Side-chain changes in a minibinder against an AIG2-like protein

The target was a gamma-glutamylcyclotransferase AIG2-like domain-containing protein from Pseudomonadota.

Target sequence: MLYFAYGSNLNHFQMKRRCKDSVFLKKINLTNFKLTFRSKYRAADIEPKKNSIVPGALFEISKSDEKKLDVYEDYPVLYKKYYFTYYGKKVMTYTMTKKTLFAYPTERYLNVVKRGYKDCNLDNRILKKALKA

Starting binder sequence: QTIDEVLRPFSPRLAAHLREMIAEASAIKASGASPGVSLLGIVSEQVDRQPDPDVDAGDYDLAIRNLDRAGLLEQ

Structure prediction before any mutation:
């Protein structure tokens, strides 16, 4: 199945440890969403925003991988699943259940995300803008 | 639920590190040195400053969240 990552799972070392069957496919942008950070755990989230984009990566994942991600994302309590179509194929991603106010990420978490941007060759400008929210 | 019970599914290395961070955070709270800052906030900051390179960052986040959901970081 196709999975869209936009936070710490962009980090290829971490993604491979979490999801042993995972394969990085390519970078993509999710349109009409914006990137932010929120909750008392200060983790990445996305929400609808016209004319905004979220840089991220497509991965191929197994059903076993999805079960491990569900635990990692505290599904369905912290994150829920959102589905979109990419060139006729169904893609799953995680979005937070509660849209709390912006919370600046921990340096540990942010460093994982920044390495993920480098691993996926993503443009840092959207990340920098999200950190100013 | 106890700290040991919550941390049992995690590696001994992570569990030992978080027990130490919780003990230090509790001492900081008892001293009054961080008024208005929760154990969750102190422990998260301590792990940021001194992460164990052999422990996955996501395992820290999962363990800390599980401790918080069990009510063990609410001071």
């Amino acid at each position: 199945m196709l999975y869209f990552a936009y936070g710490s799972n962009l980090n290829h070392f971490q993604m491979k440890r979490r999801c042993k069957d995972s394969v990085f496919l390519k970078k993509i942008n999710l349109t009409n969403f914006k990137l932010t950070f929120r909750s008392k755990y200060r983790a990445a989230d996305i929400e609808p925003k016209k004319n905004s984009i979220v840089p991220g990566a497509l991965f191929e994942i197994s059903k076993s991988d999805e079960k491990k991600l569900d635990v990692y994302e505290d599904y369905p309590v912290l994150y829920k699943k959102y589905y979109f179509t990419y060139y006729g194929k169904k893609v799953m991603t995680y979005t937070m259940t509660k849209k709390t106010l912006f919370a600046y990420p921990t340096e540990r978490y942010l460093n994982v995300v920044k390495r993920g941007y480098k691993d996926c060759n993503l443009d840092n400008r959207i990340l920098k803008k999200a950190l100013k929210a | 639920q106890t700290i040991d019970e919550v941390l049992r599914p995690f590696s001994p290395r992570l569990a030992a590190h978080l027990r130490e961070m919780i003990a230090e955070a509790s001492a900081i709270k008892a001293s009054g040195a961080s008024p208005g800052v929760s154990l969750l906030g102190i422990v998260s900051e301590q792990v940021d400053r001194q992460p164990d390179p052999d422990v996955d960052a996501g395992d820290y986040d999962l363990a800390i969240r599980n401790l918080d959901r069990a009510g063990l970081l609410e001071q």

All structures and binding effects described here were predicted by computation, and none was measured in an experiment.

Trial 1 introduced S44K and D68T into the starting design and gave a large predicted loss. Ser44, in the binder's third helix, had made a backbone hydrogen bond to target Arg108. Asp68, in its fourth helix, had formed a salt bridge with target Lys40 while packing against and hydrogen bonding to target Tyr41. The variant could not be placed reliably on the target. Threonine lacks the charge to pair with a lysine, and a lysine at 44 might be repelled by the target's arginine, so either substitution could have been responsible.

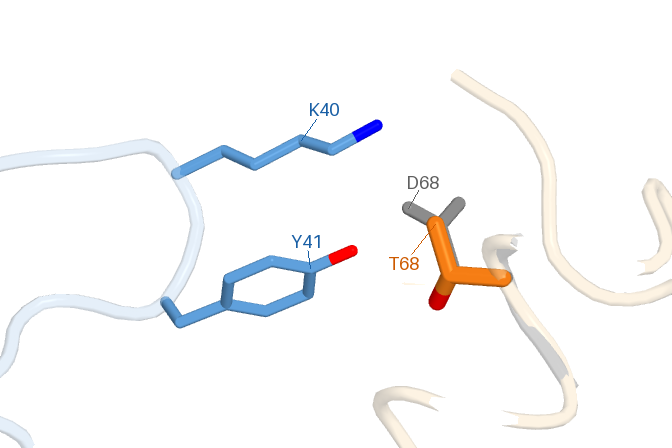
D68T beside target Lys40 and Tyr41, with the variant laid onto the earlier design's pose, the old side chain in gray, the new one in orange and target residues in blue. Dashes in these pictures mark polar contacts in a single prediction; only those that persist from model to model count as bonds in the text.

Trial 2 made D61Q alone, and the binder was predicted to bind far more weakly. Asp61, in the fourth helix, had formed a salt bridge with target Arg108. Glutamine is polar but neutral, and with it no dependable binding geometry emerged, which suggested that the charge pair helped to position the helix. The starting sequence remained the working design.

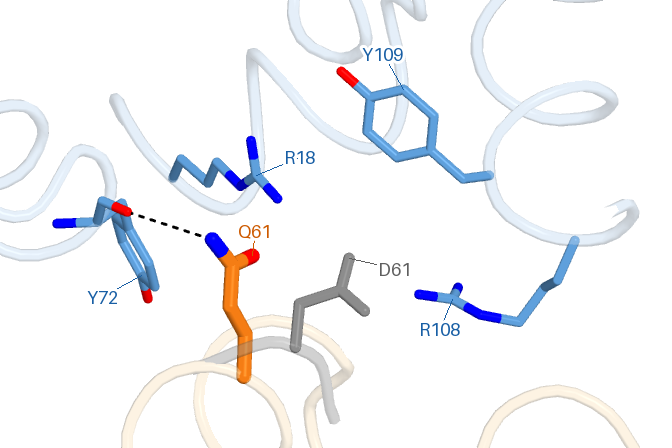
D61Q among target Arg18, Tyr72, Arg108 and Tyr109.

In trial 3, R69K brought a large predicted gain. Arg69, in the binder's fourth helix, had formed a salt bridge with target Asp74, and lysine kept that bridge while also packing against the aspartate. Elsewhere, binder Arg65 gained a hydrogen bond to the backbone of target Val71, and binder Asp48 stopped packing against target Arg108. The slimmer lysine may have fitted beside the acid more easily, letting Arg65 settle one helical turn away. This variant became the working design.

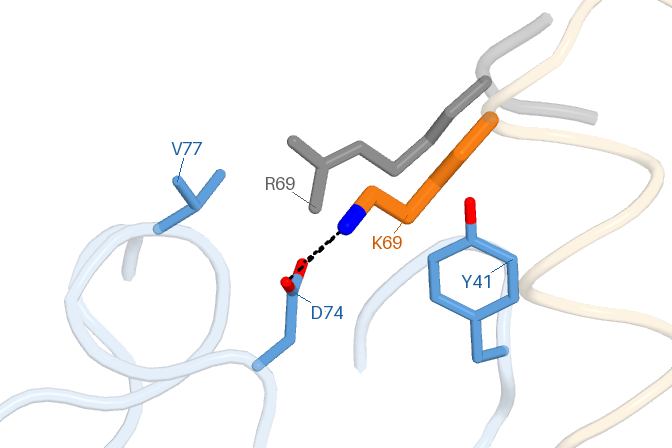
R69K with target Tyr41, Asp74 and Val77.

Trial 4 tested I64L, which left predicted affinity essentially unchanged. Isoleucine and leucine alike only grazed target Arg108 from this fourth-helix position, consistent with an even exchange of similarly sized hydrophobic groups. The working design kept Ile64.

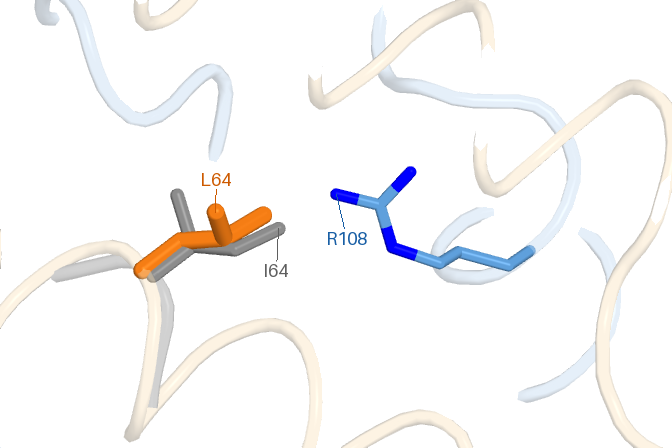
I64L near target Arg108.

The substitution in trial 5, A57L, was expected to reduce affinity sharply. Ala57, early in the binder's fourth helix, had rested against target Arg108. Leucine kept that contact and reached target Val112 too, but binder Arg65 lost its hydrogen bond to the target's Val71 backbone. The extra bulk may have nudged the helix out of place, costing more than the added packing returned. It was not retained.

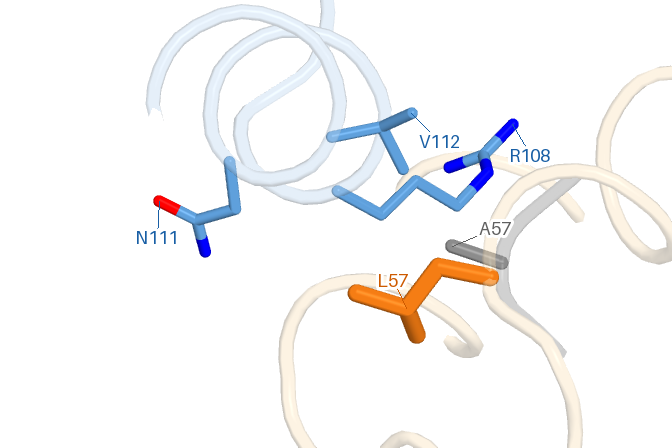
A57L with target Arg108, Asn111 and Val112.

Trial 6 made D68N, and the predicted effect was strongly negative. Asparagine has nearly the shape of aspartate and could in principle still hydrogen bond to target Tyr41, but it cannot replace the salt bridge to target Lys40. That so modest a change left no convincing model of the complex pointed to a need for negative charge at binder position 68.

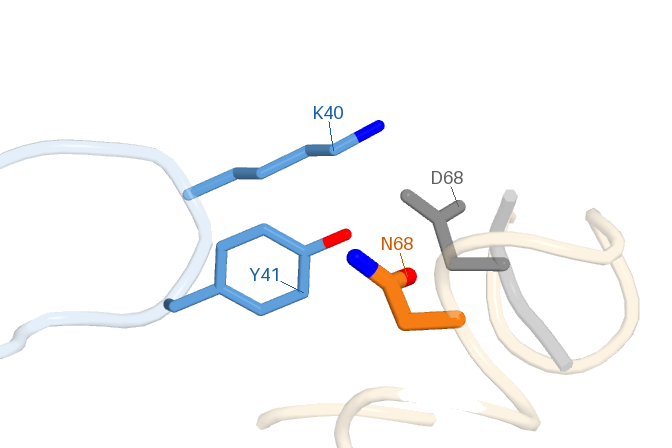
D68N beside target Lys40 and Tyr41.

Trial 7 combined S44V with R65Y, giving what was expected to be a much weaker binder. In the working design, Ser44 hydrogen bonded to target Arg108 through both backbone and side chain, while Arg65 lay against target Tyr41 and bonded to the backbone of target Val71 and Tyr72. Valine has no hydroxyl, and tyrosine cannot reproduce arginine's spread of hydrogen-bond donors. The variant's placement was uncertain, and the two effects could not be separated.

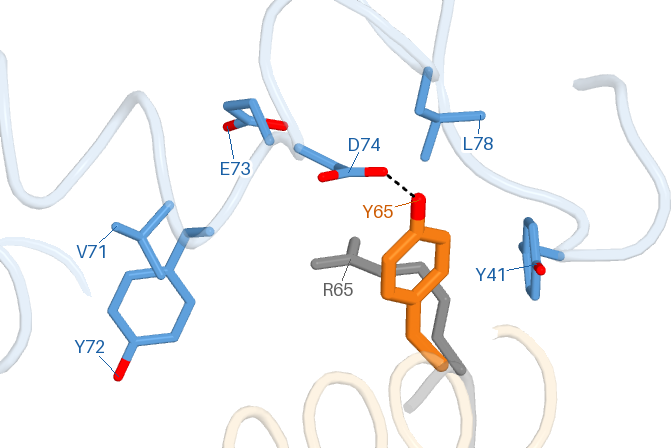
R65Y among target Tyr41, Val71, Tyr72 and Asp74.

Trial 8 paired D48E with the reversion K69R, and the result was a large predicted loss. Asp48, in the binder's third helix, had hydrogen bonded to the backbone of target Glu107 and Arg108, packed against the former and formed a salt bridge with the latter. Glutamate keeps the charge but might overshoot those backbone groups. No reliable complex was obtained, however, and undoing the favorable lysine at target Asp74 could itself have explained much of the loss.

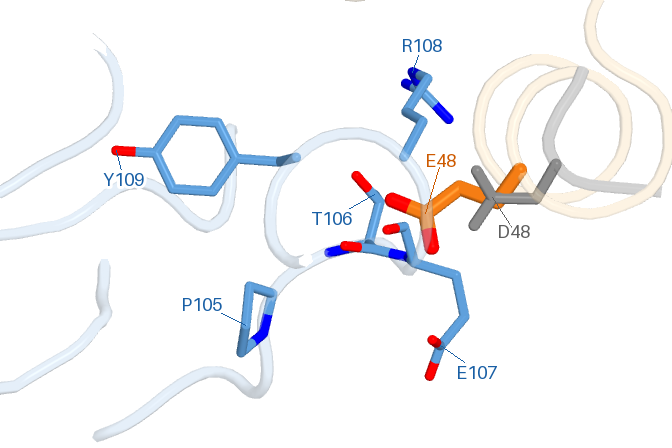
D48E near target Thr106, Glu107 and Arg108, with the variant laid onto the earlier design's pose.

With D48V alone, in trial 9, the binder was predicted to bind far more weakly. Valine can neither accept hydrogen bonds from the target backbone through its side chain nor pair with target Arg108, and the binder no longer took up a well-defined position. This tied the loss directly to position 48.

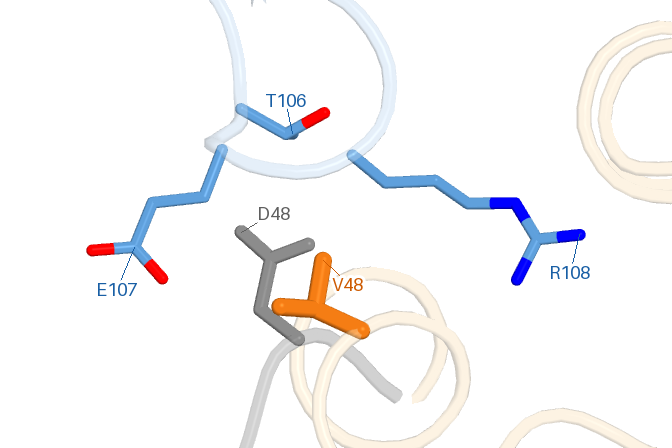
D48V with target Thr106, Glu107 and Arg108.

Trial 10 introduced S44D and D59Y, and their predicted effect was negative. Binder Asp44 kept the backbone hydrogen bond to target Arg108, formed salt bridges with that residue and target Arg42, and packed against target Thr106. In the fourth helix, however, Asp59 had formed a salt bridge with target Arg17, which tyrosine merely brushed, and binder Arg65 lost its bond to target Val71. These losses may have outweighed the new contacts, although neither substitution was tested alone. Both were dropped.

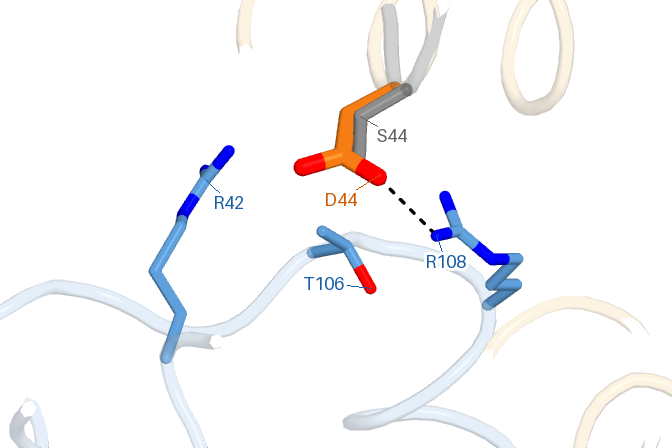
S44D with target Arg42, Thr106 and Arg108.

In trial 11, D48H was expected to reduce affinity greatly. No trustworthy bound arrangement was found. Histidine can form hydrogen bonds, but its ring is bulky and lacks negative charge, so polarity alone seemed insufficient beside target Glu107 and Arg108.

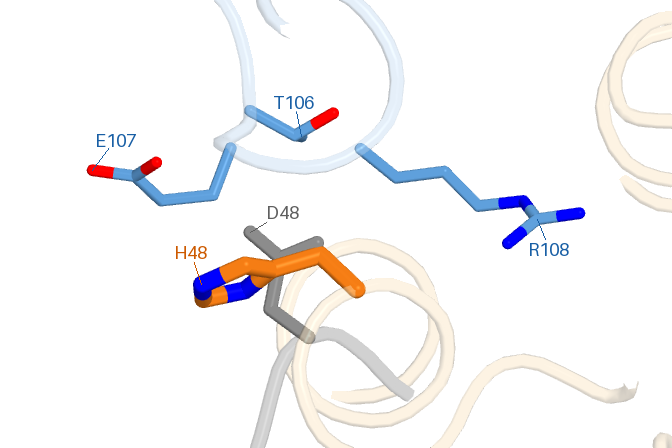
D48H beside target Thr106, Glu107 and Arg108.

Trial 12 combined I42R and D48R, for a large predicted loss. Ile42, in the binder's third helix, had made no persistent target contact, whereas arginine at 48 put a long, positive side chain where an acid had paired with target Arg108. The complex could not be modelled with confidence. Charge reversal was a plausible cause given the other results at 48, though I42R may have contributed.

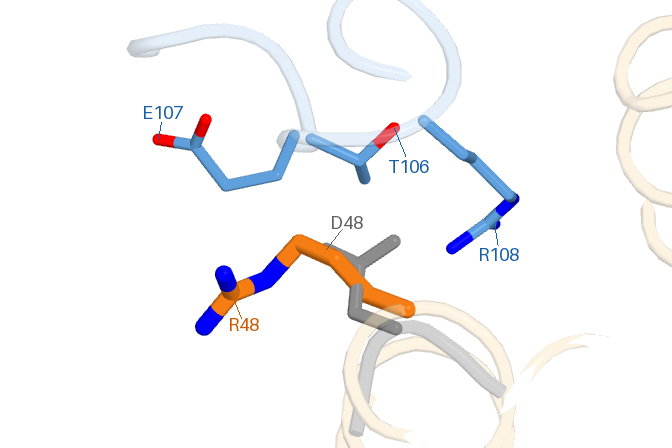
D48R near target Thr106, Glu107 and Arg108, with the variant laid onto the earlier design's pose.

Trial 13 made G41D and Y60I, which together were expected to enhance affinity. Gly41, in the third helix, had no lasting contact with the target, but aspartate there reached target Arg42 in a salt bridge. In the fourth helix, Ile60 only skimmed target Arg108, as the tyrosine had. Binder Asp56 gained a hydrogen bond to target Gln14, and binder Asp61 now packed against target Arg108. Against this, binder Leu62 left target Tyr72, and binder Asp48 came close to the like charge of target Glu107. The new salt bridge offered an attractive explanation, but the gain belonged to the pair, and both joined R69K in the working design.

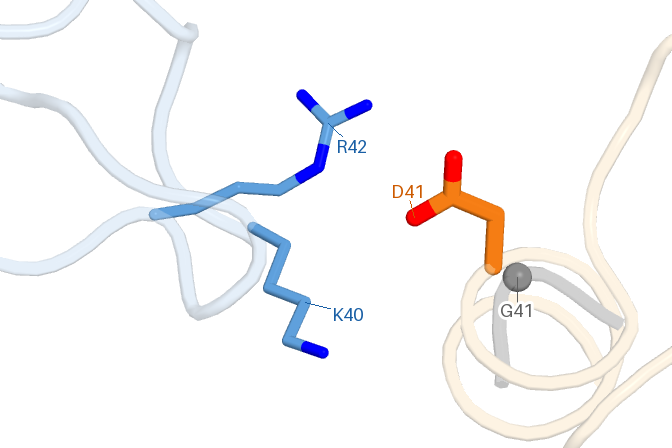
G41D with target Lys40 and Arg42.

The I64S variant of trial 14 was expected to be a much weaker binder. Locally it lost only a glancing contact with target Arg108, too little to explain the result. Farther away, binder Asp56 lost its hydrogen bond to target Gln14 and its packing against target Arg17, and binder Arg65 lost its bond to target Val71, although binder Leu62 returned to target Tyr72. Since leucine had been tolerated, a sizeable hydrophobic side chain at 64 probably supported the binder's own structure.

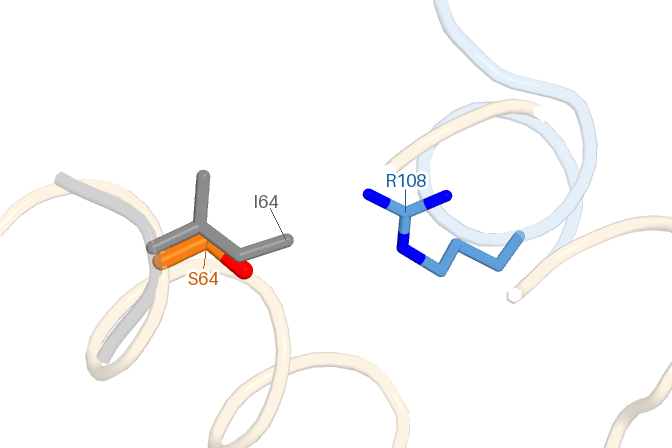
I64S near target Arg108.

Trial 15 tested I42R with N66K and gave a predicted loss. Neither original binder residue had steadily engaged the target. Arg42 in the binder still did not, and Lys66, in the fourth helix, only grazed target Val71. Binder Leu62 regained its packing against target Tyr72, but the bond from binder Arg65 to target Val71 disappeared again. An indirect effect on helix packing was possible, though the contacts did not identify the cause. The working design was unchanged.

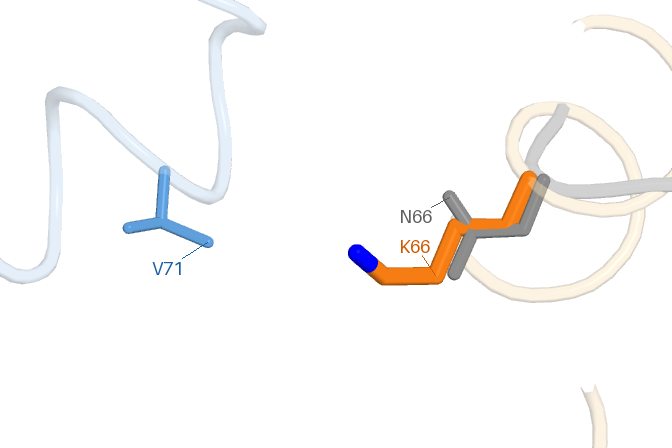
N66K near target Val71.

Trial 16 paired Q46R with A57P, and the predicted effect was neutral. Position 46, in the binder's third helix, made no sustained target contact with either side chain. Pro57 kept alanine's packing against target Arg108 and added target Val112, as leucine had, but without costing binder Arg65 its bond. Proline is compact and often sits comfortably at the start of a helix, which may explain the difference. The pair was not carried forward.

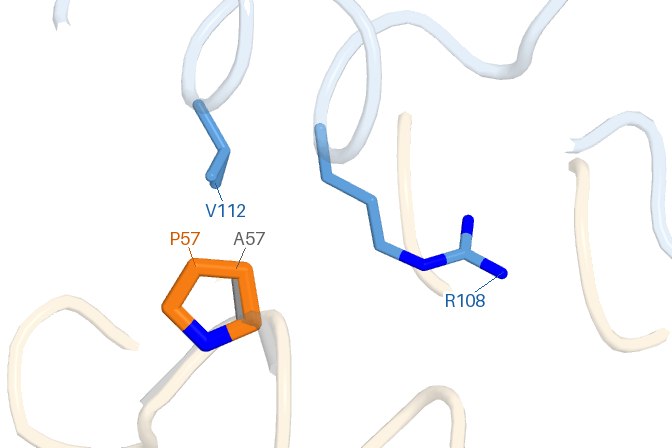
A57P with target Arg108 and Val112.

Trial 17 combined S44N with A57P, and this variant was predicted to bind more tightly. Binder Asn44 preserved serine's backbone and side-chain hydrogen bonds to target Arg108 and added packing against target Thr106. Pro57 lay against target Val112 instead of Arg108, and binder Asp61 stopped packing against that arginine while keeping its salt bridge. The neutral result of trial 16 hinted that the asparagine mattered, but neither substitution was isolated, and they may have cooperated. Both were kept.

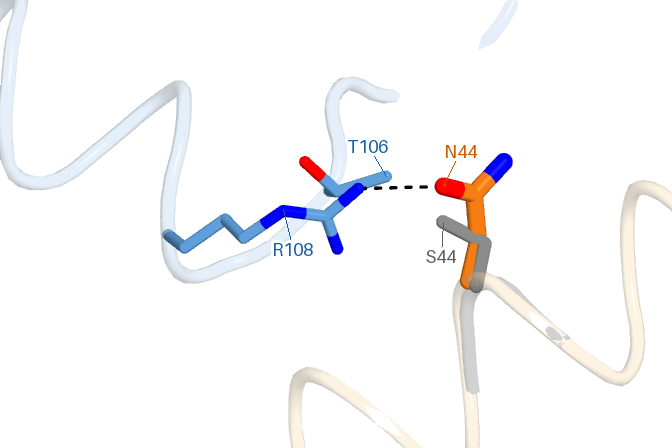
S44N with target Thr106 and Arg108.

The variant from trial 17 was the best overall. It carried G41D, S44N, A57P, Y60I and R69K and was predicted to bind far more tightly than the starting design.

Final binder sequence: QTIDEVLRPFSPRLAAHLREMIAEASAIKASGASPGVSLLDIVNEQVDRQPDPDVDPGDIDLAIRNLDKAGLLEQ

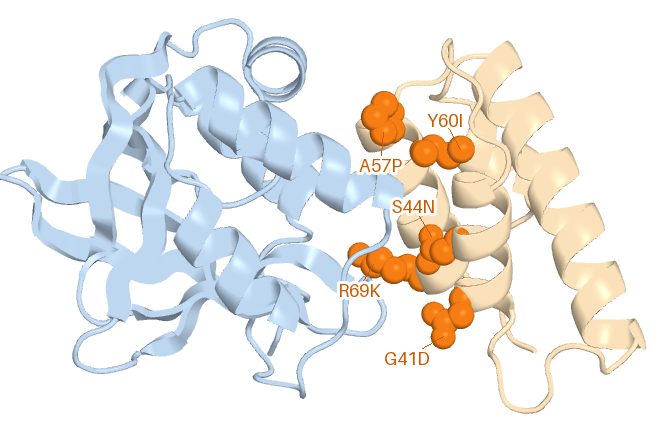
The whole final complex, with the target in pale blue, the binder in pale orange and the side chains that differ from the start as orange spheres.

Taken together, the predictions favored a binder that met the target's basic residues with well-placed acids. Target Arg108 was central, paired with binder Asp48 and Asp61, with Asp48 also holding the adjacent target backbone. Binder Asp68 served target Lys40 and Tyr41, while binder Asp56 and Asp59 engaged target Arg17, the latter reaching Arg18 as well. An acid at binder position 41 belonged to a favorable pair, although its bridge to target Arg42 was not among the final design's main contacts.

At target Asp74, the predictions favored lysine over arginine at binder position 69, alongside an arginine at 65 bonded to the backbone of target Val71 and Tyr72. The Val71 bond vanished in several variants predicted to be weaker, making it a useful sign of how the helix sat. The best combination also had asparagine at binder position 44, a compact residue at 57 and an aliphatic side chain at 64. The predictions argued against removing the negative charge at 48, 61 or 68, placing a bulky leucine at 57, or putting a small polar residue at 64, however little that position seemed to touch the target.